# Side-chain requirements of a nanobody interface with a bacterial DUF1830 protein

A surface that mixes exposed hydrocarbon with charged groups poses two problems at once: a binder must cover the nonpolar parts without stripping water from charges for which it offers no partner. The site considered here, on a bacterial DUF1830 domain-containing protein, was of this kind. Its strands placed aliphatic and aromatic side chains beside arginines and glutamates, and its loops offered further nonpolar surface and exposed backbone.

The target sequence was: MSLGCCSYRNDDDRMVILRCFGSDGFYLERVIFPFEVLNFVAPPEAEVEIWSHSIGSPELVATHPIRELVAPEPAELVNSN

The starting nanobody (VHH) sequence was: EVQLVESGGGVVQPGGSLRLSCAASGFTLSDYFTYWYRQAAGIERELIASITKIGNINYVDSVKGRFTISRDNSENTMYLQMNSLRAEDTGLYYCAAARLLGPDSDRSEFYWGQGTLVTVSS

The structures and binding effects described here, however believable, were computed and not measured. Residues were numbered sequentially along each chain, without an antibody numbering scheme. Each variant was made from, and compared with, the best design up to that point, termed the baseline.

In the starting model, the nanobody's CDR1 loop lay against target M15, I17, E29, V31 and H53, while CDR2 followed the target from E29 to F33. CDR3 reached target I17, R19, W51 and the stretch from H53 to L60, and framework residues extended the contact area.

## CDR2 and the target strand

The first variant combined two CDR2 mutations, I to L at position 54 and N to D at position 58. Binder I54 had only grazed target R30, while N58 had hydrogen-bonded to the backbone of target V31 and rested against target F33. Together the mutations were predicted to strengthen binding, and both entered the baseline. L54 lay against target Y27 and E29, bonding to the latter through its backbone, and binder T52 also gained a hydrogen bond to E29. D58 kept the F33 contact and exchanged the V31 bond for a salt bridge with target R30. Closer engagement of the strand probably helped, although neither mutation could be credited alone.

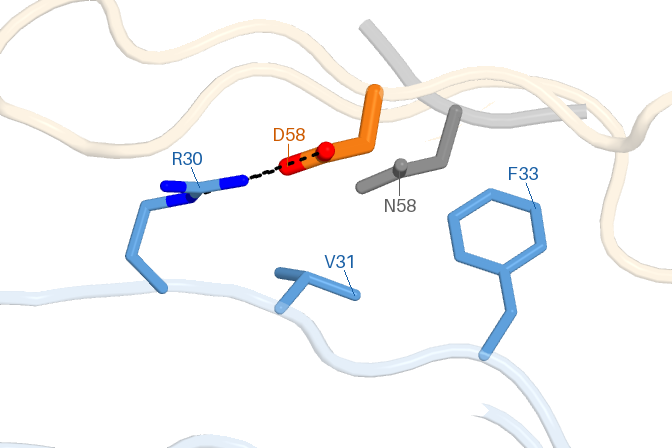
N to D at position 58, with the old side chain in gray, the new one in orange and target R30, V31 and F33 in blue. These views use one predicted model apiece and draw its polar contacts as dashes; the description keeps to bonds found in a majority of the models.

## CDR3 and the loop around target P58

The mutation S to D at position 108 replaced a serine that sat against target P58 and hydrogen-bonded to its backbone. Predicted binding was much weaker, and the serine was kept. The complex could not be modelled with confidence, but a plausible cause was that aspartate, being larger and charged, cannot donate a hydrogen bond as a hydroxyl does.

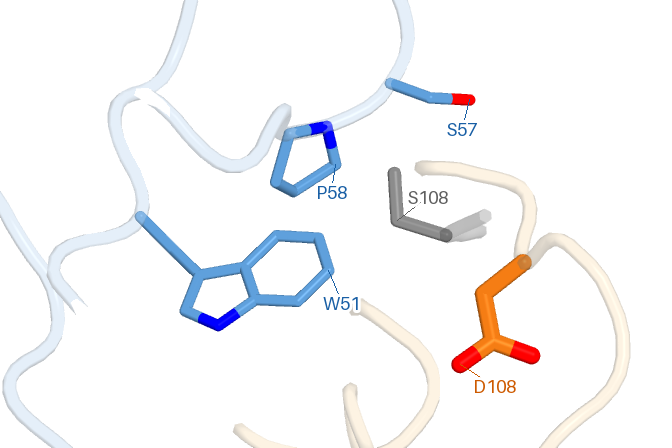
S to D at position 108, beside target W51, S57 and P58.

Binder F110 spread across target H53 and the loop from I55 to P58. Changing F to N at position 110 weakened the modelled interaction. Asparagine hydrogen-bonded to target H53 and to the backbone of I55 and G56, but its packing extended only to H53 and G56. The added polar bonds apparently did not repay the loss of a broad aromatic face.

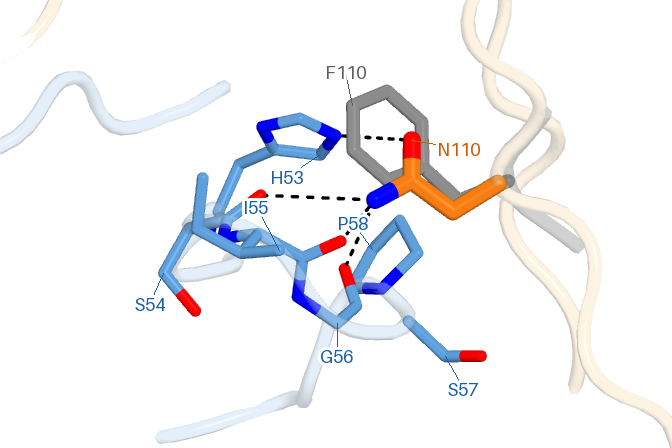
F to N at position 110, with the target segment from H53 to P58.

Another variant changed A to Y at position 98, where the alanine's methyl group met target P58. The result was a large predicted loss. No reliable binding geometry emerged; most likely, a space suited to a methyl group could not accept a phenol ring.

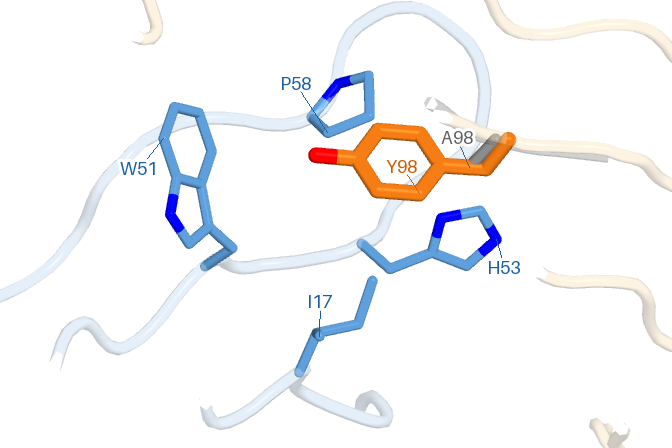
A to Y at position 98, near target I17, W51, H53 and P58.

## CDR1 and CDR2 around target V31

In CDR1, F to G at position 33 removed a ring that had rested on target I17 and E29. This was predicted to impair binding severely. Glycine held no persistent contact with the target, and binder T52 and K53 lost hydrogen bonds to E29, although binder Y37 and L100 gained contacts elsewhere. The ring seemed both to cover the strands and to support the placement of CDR2.

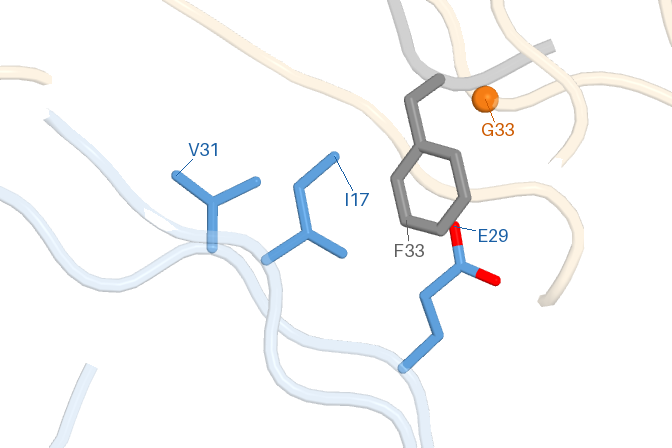
F to G at binder position 33, with target I17, E29 and V31.

The mutation D to E at position 58 lengthened a side chain that paired with target R30 and touched target F33. The modelled interaction became stronger, and E58 was carried forward. Glutamate stayed against target F33 but lacked the salt bridge, while the binder's own F33 regained a contact with target V31. The extra methylene may have eased the local fit, but the contacts did not clearly explain the gain.

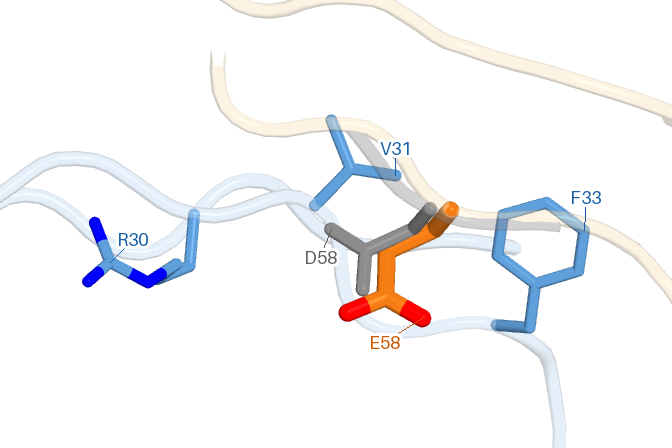
D to E at position 58, beside target R30, V31 and F33.

## The surface around target H53 and W51

The binder ring covering target H53 and I55 to P58 was next replaced by an acid, F to E at position 110. Predicted binding fell sharply. Glutamate hydrogen-bonded to H53 and still touched S57 and P58, but binder W112 lost its bond to the backbone of target I55, and binder E44 came near the like charge of target D13. The cost of partly burying a carboxylate may explain why it fared worse than asparagine.

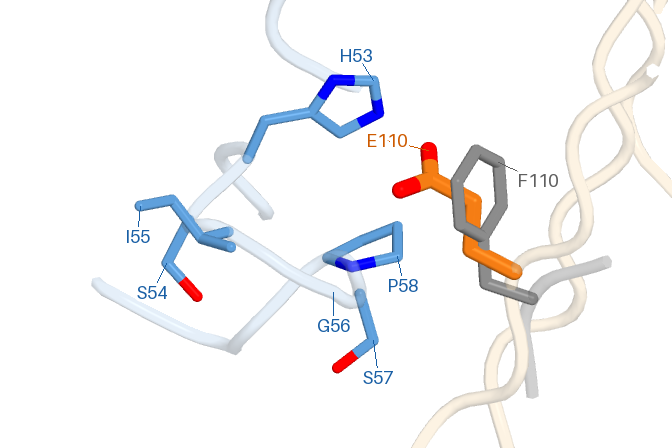
F to E at position 110, alongside target residues H53 through P58.

Binder Y35, in CDR1, lay against target M15 and H53. With Y to M at position 35, the modelled interaction became far weaker. Methionine scarcely reached M15 and no longer met H53, and binder T52 lost its hydrogen bond to target E29. A flexible chain seemed unable to span the surface that the rigid ring had covered.

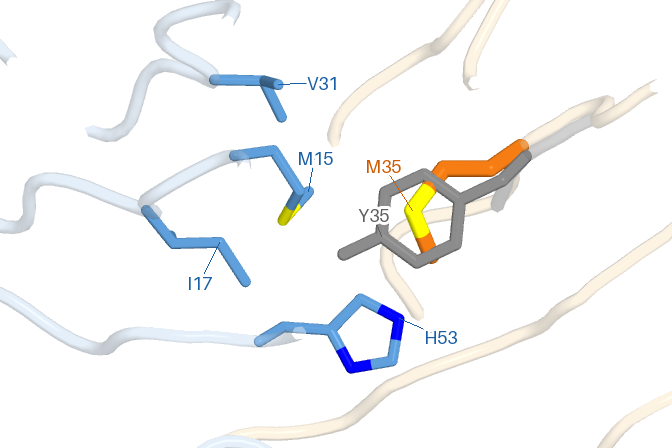
Y to M at position 35, with target M15, I17, V31 and H53.

In CDR3, L to R at position 101 altered a residue that had only brushed target R19. The mutation was predicted to improve binding and joined the baseline. Arginine settled against target W51 and binder Y35 gained a hydrogen bond to target H53, while some packing on target V31, P58 and L60 was lost elsewhere. An arginine can interact favorably with an indole ring, which offered a plausible reason for the gain.

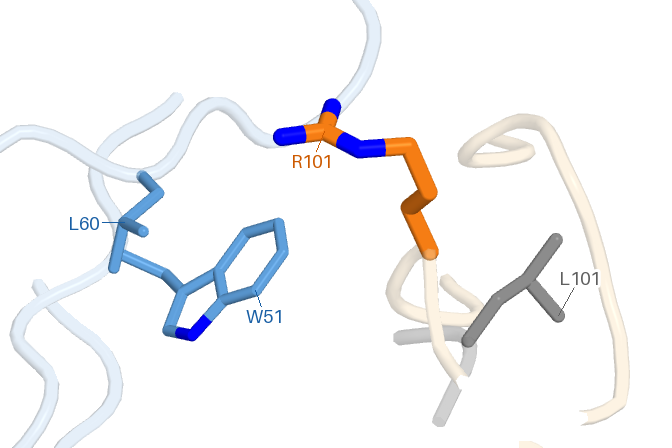
L to R at position 101, with target W51 and L60.

The same residue type was then introduced by S to R at position 108, replacing the serine bonded to the backbone of target P58. A large predicted loss followed, and the nanobody could not be placed reliably. As with aspartate, the likely difficulty was fitting a larger, charged group where a small hydroxyl had approached the backbone.

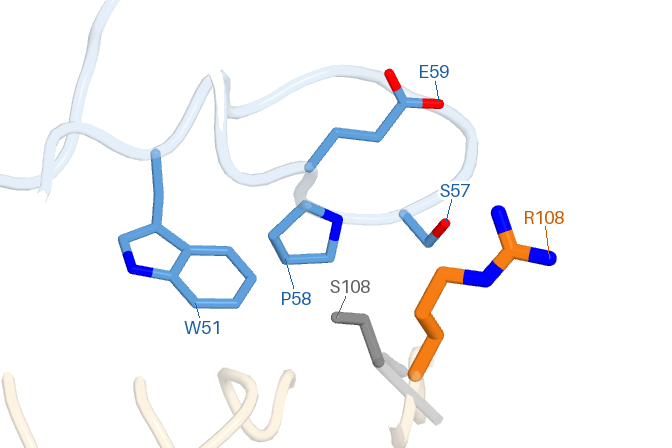
S to R at position 108, near target W51, S57, P58 and E59.

## Contacts with target Y27 to R30 and with P58

One variant paired T to S at position 52 with S to Y at position 108. Binder T52 had hydrogen-bonded to target E29 and lain against E29 and R30, while S108 had held target P58. The pair was predicted to weaken binding greatly. With no dependable model of the complex, the effect could not be divided between the missing methyl group and the added ring.

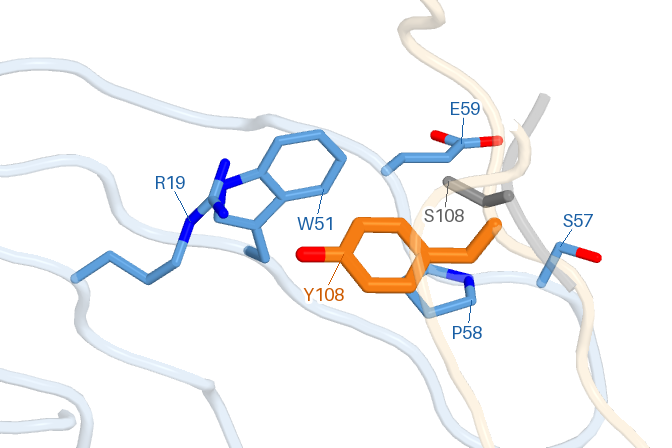
S to Y at position 108, with the variant laid onto the baseline pose beside target R19, W51, S57, P58 and E59.

Binder L54 contacted target Y27 and E29 and bonded to E29 through its backbone. After L to F at position 54, predicted binding was much weaker. Phenylalanine still touched both residues, but the backbone bond disappeared, as did the bond from binder T52 to E29. The bulkier ring may have pushed CDR2 out of its hydrogen-bonding alignment.

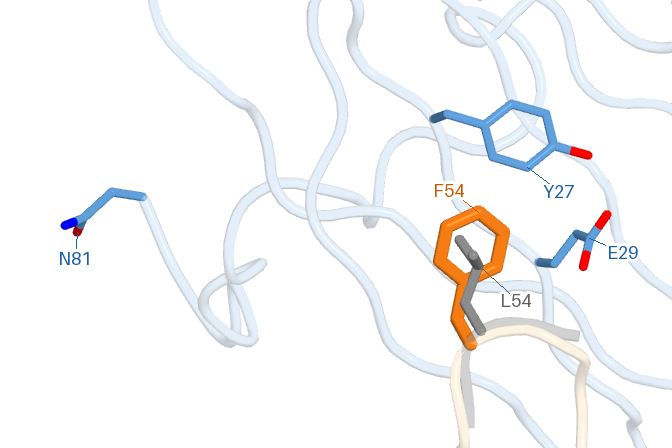
L to F at position 54, with target Y27, E29 and N81.

The next variant carried N to Y at position 56 and R to V at position 99. Binder N56 had leaned on target R30, and R99 had made marginal contact with target P58. The modelled interaction weakened markedly. Both replacements kept similar contacts, yet binder R101 left target W51 and binder S108 lost its bond to P58. This suggested an indirect disturbance of CDR3, attributable to neither mutation alone.

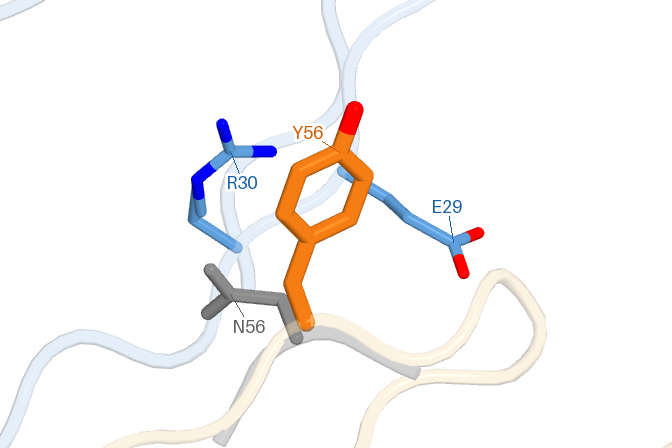
N to Y at position 56, beside target E29 and R30.

## Target H53, E29 and P58 across the three CDRs

The mutation Y to T at position 35 replaced a ring that covered target M15 and H53 and, in this baseline, hydrogen-bonded to H53. It was predicted to impair binding greatly. Threonine made only glancing contact with M15, and binder T52 lost its hold on target E29 and R30. A hydroxyl on so short a side chain presumably could not reach the histidine.

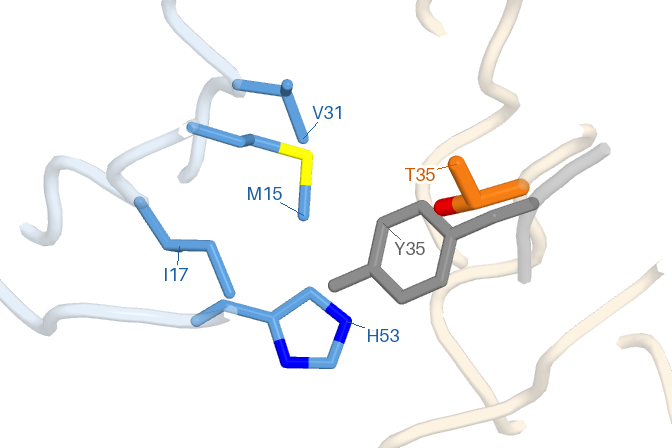
Y to T at position 35, near target M15, I17, V31 and H53.

Changing L to G at position 54 deleted the side chain that lay on target Y27 and E29. Predicted binding was weaker. The packing vanished, but the backbone bond to E29 survived, which may explain why glycine cost less than phenylalanine. Leucine appeared to supply packing without disturbing that bond.

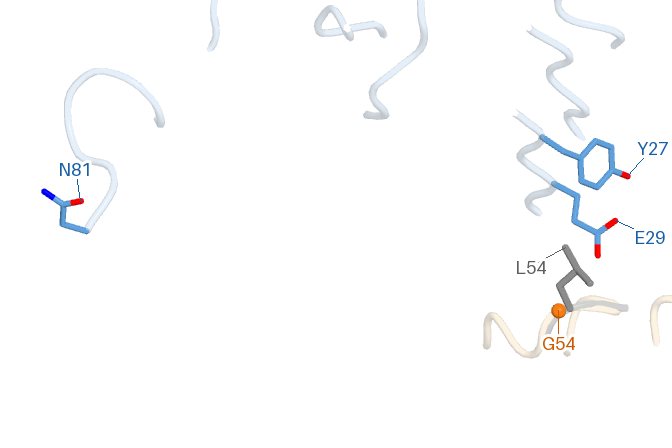
L to G at position 54, with target Y27, E29 and N81.

The mutation S to Y at position 108 was also made alone, again replacing the serine at target P58. It brought a large predicted loss and left the binding geometry uncertain. Tyrosine was thus sufficient for such a loss without any change at position 52. Since acidic, basic and aromatic replacements behaved alike, limited space was the simplest inference.

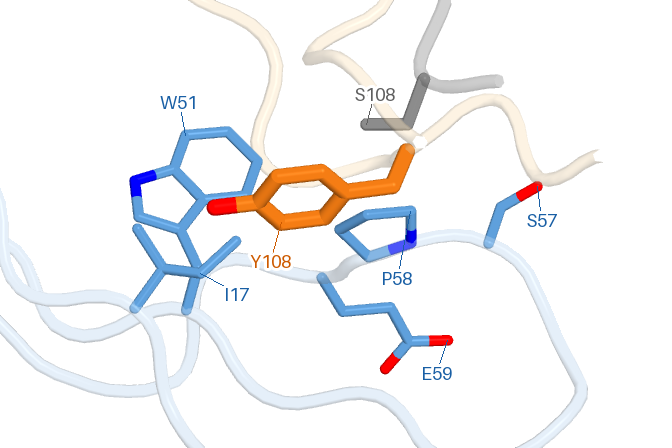
S to Y at position 108, superposed on the baseline pose with target I17, W51, S57, P58 and E59.

## CDR1 and CDR2 near target M15, E29 and F33

Binder T52 nestled against target E29 and R30 and hydrogen-bonded to E29. With T to R at position 52, the modelled interaction became much weaker, and no trustworthy arrangement of the complex was obtained. Although arginine might in principle pair with E29, it was probably too long for this position and may have been repelled by R30.

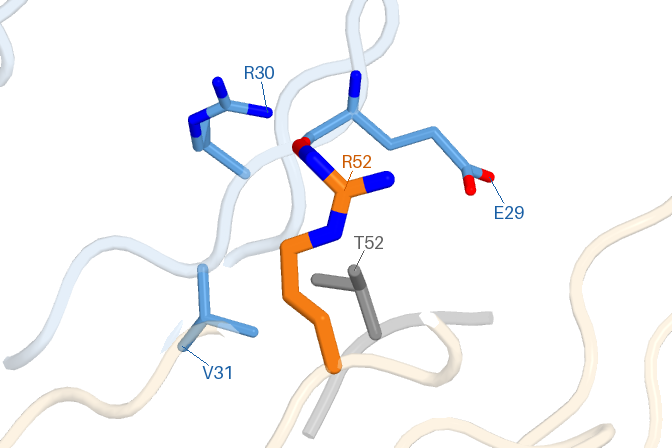
T to R at position 52, beside target E29, R30 and V31.

Another variant changed Y to L at position 35, replacing the tyrosine that contacted target M15 and bonded to H53. This was predicted to weaken binding, though less severely than methionine or threonine had. Leucine hardly reached M15 and missed H53, again suggesting a need for tyrosine's long, flat side chain. The milder loss may have reflected the survival of the bond between binder T52 and target E29.

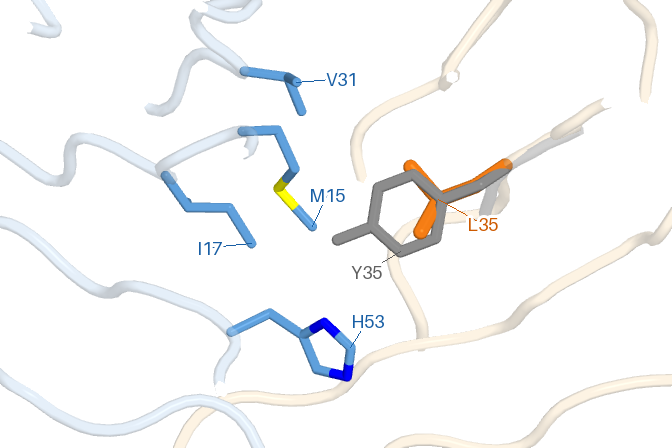
Y to L at position 35, with target M15, I17, V31 and H53.

The mutation E to Y at position 58 replaced the glutamate resting on target F33. Predicted binding was far weaker. The nanobody had no well-defined placement, so nothing indicated that the two rings stacked. A position that had accommodated asparagine, aspartate and glutamate may have lacked room for tyrosine.

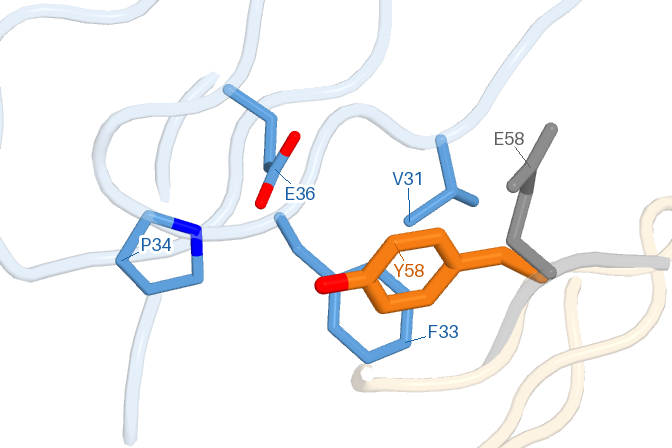
E to Y at position 58, overlaid on the baseline pose with target V31, F33, P34 and E36.

## The interface as a whole

The best design was the baseline established by the mutation at position 101. It differed from the start by I to L at position 54, N to E at position 58 and L to R at position 101. Its predicted binding was far stronger than that of the starting nanobody, and its interface was modelled with moderate confidence.

Its sequence was: EVQLVESGGGVVQPGGSLRLSCAASGFTLSDYFTYWYRQAAGIERELIASITKLGNIEYVDSVKGRFTISRDNSENTMYLQMNSLRAEDTGLYYCAAARLRGPDSDRSEFYWGQGTLVTVSS

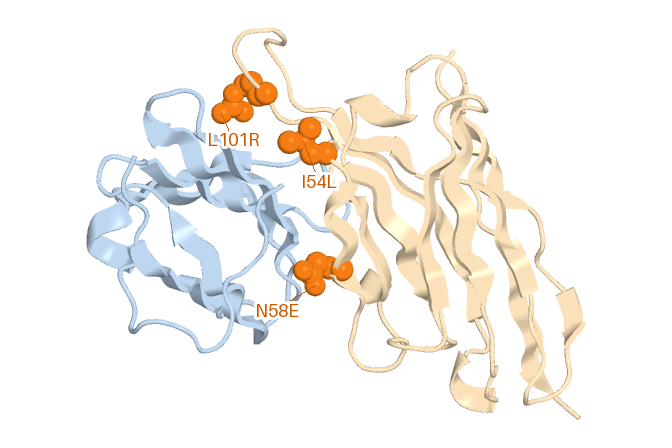
The whole final complex, with the target in pale blue, the binder in pale orange and the side chains that differ from the start as orange spheres.

Along the target stretch from Y27 to F33, the predictions favored a CDR2 that preserved hydrogen bonds to E29, with a compact threonine at position 52, leucine at 54 and glutamate at 58. They favored aromatic rings at three other binder positions: phenylalanine at 33 over target I17 and E29, tyrosine at 35 over target M15 and H53, and phenylalanine at 110 along the target loop. Beside target P58 they favored small residues, alanine at 98 and a hydrogen-bonding serine at 108, while arginine at 101 reached target W51. Binder K53, L100 and W112 also formed part of the modelled interface, but were never varied.

The predictions disfavored added bulk at binder positions 52, 98 and 108, aromatic rings at 54 and 58, and removal of the rings at 33, 35 and 110. Extra hydrogen bonds or a salt bridge did not ensure a predicted gain; the preferred side chains were generally those that covered the target's nonpolar surfaces while leaving the bonds to target E29 and P58 intact.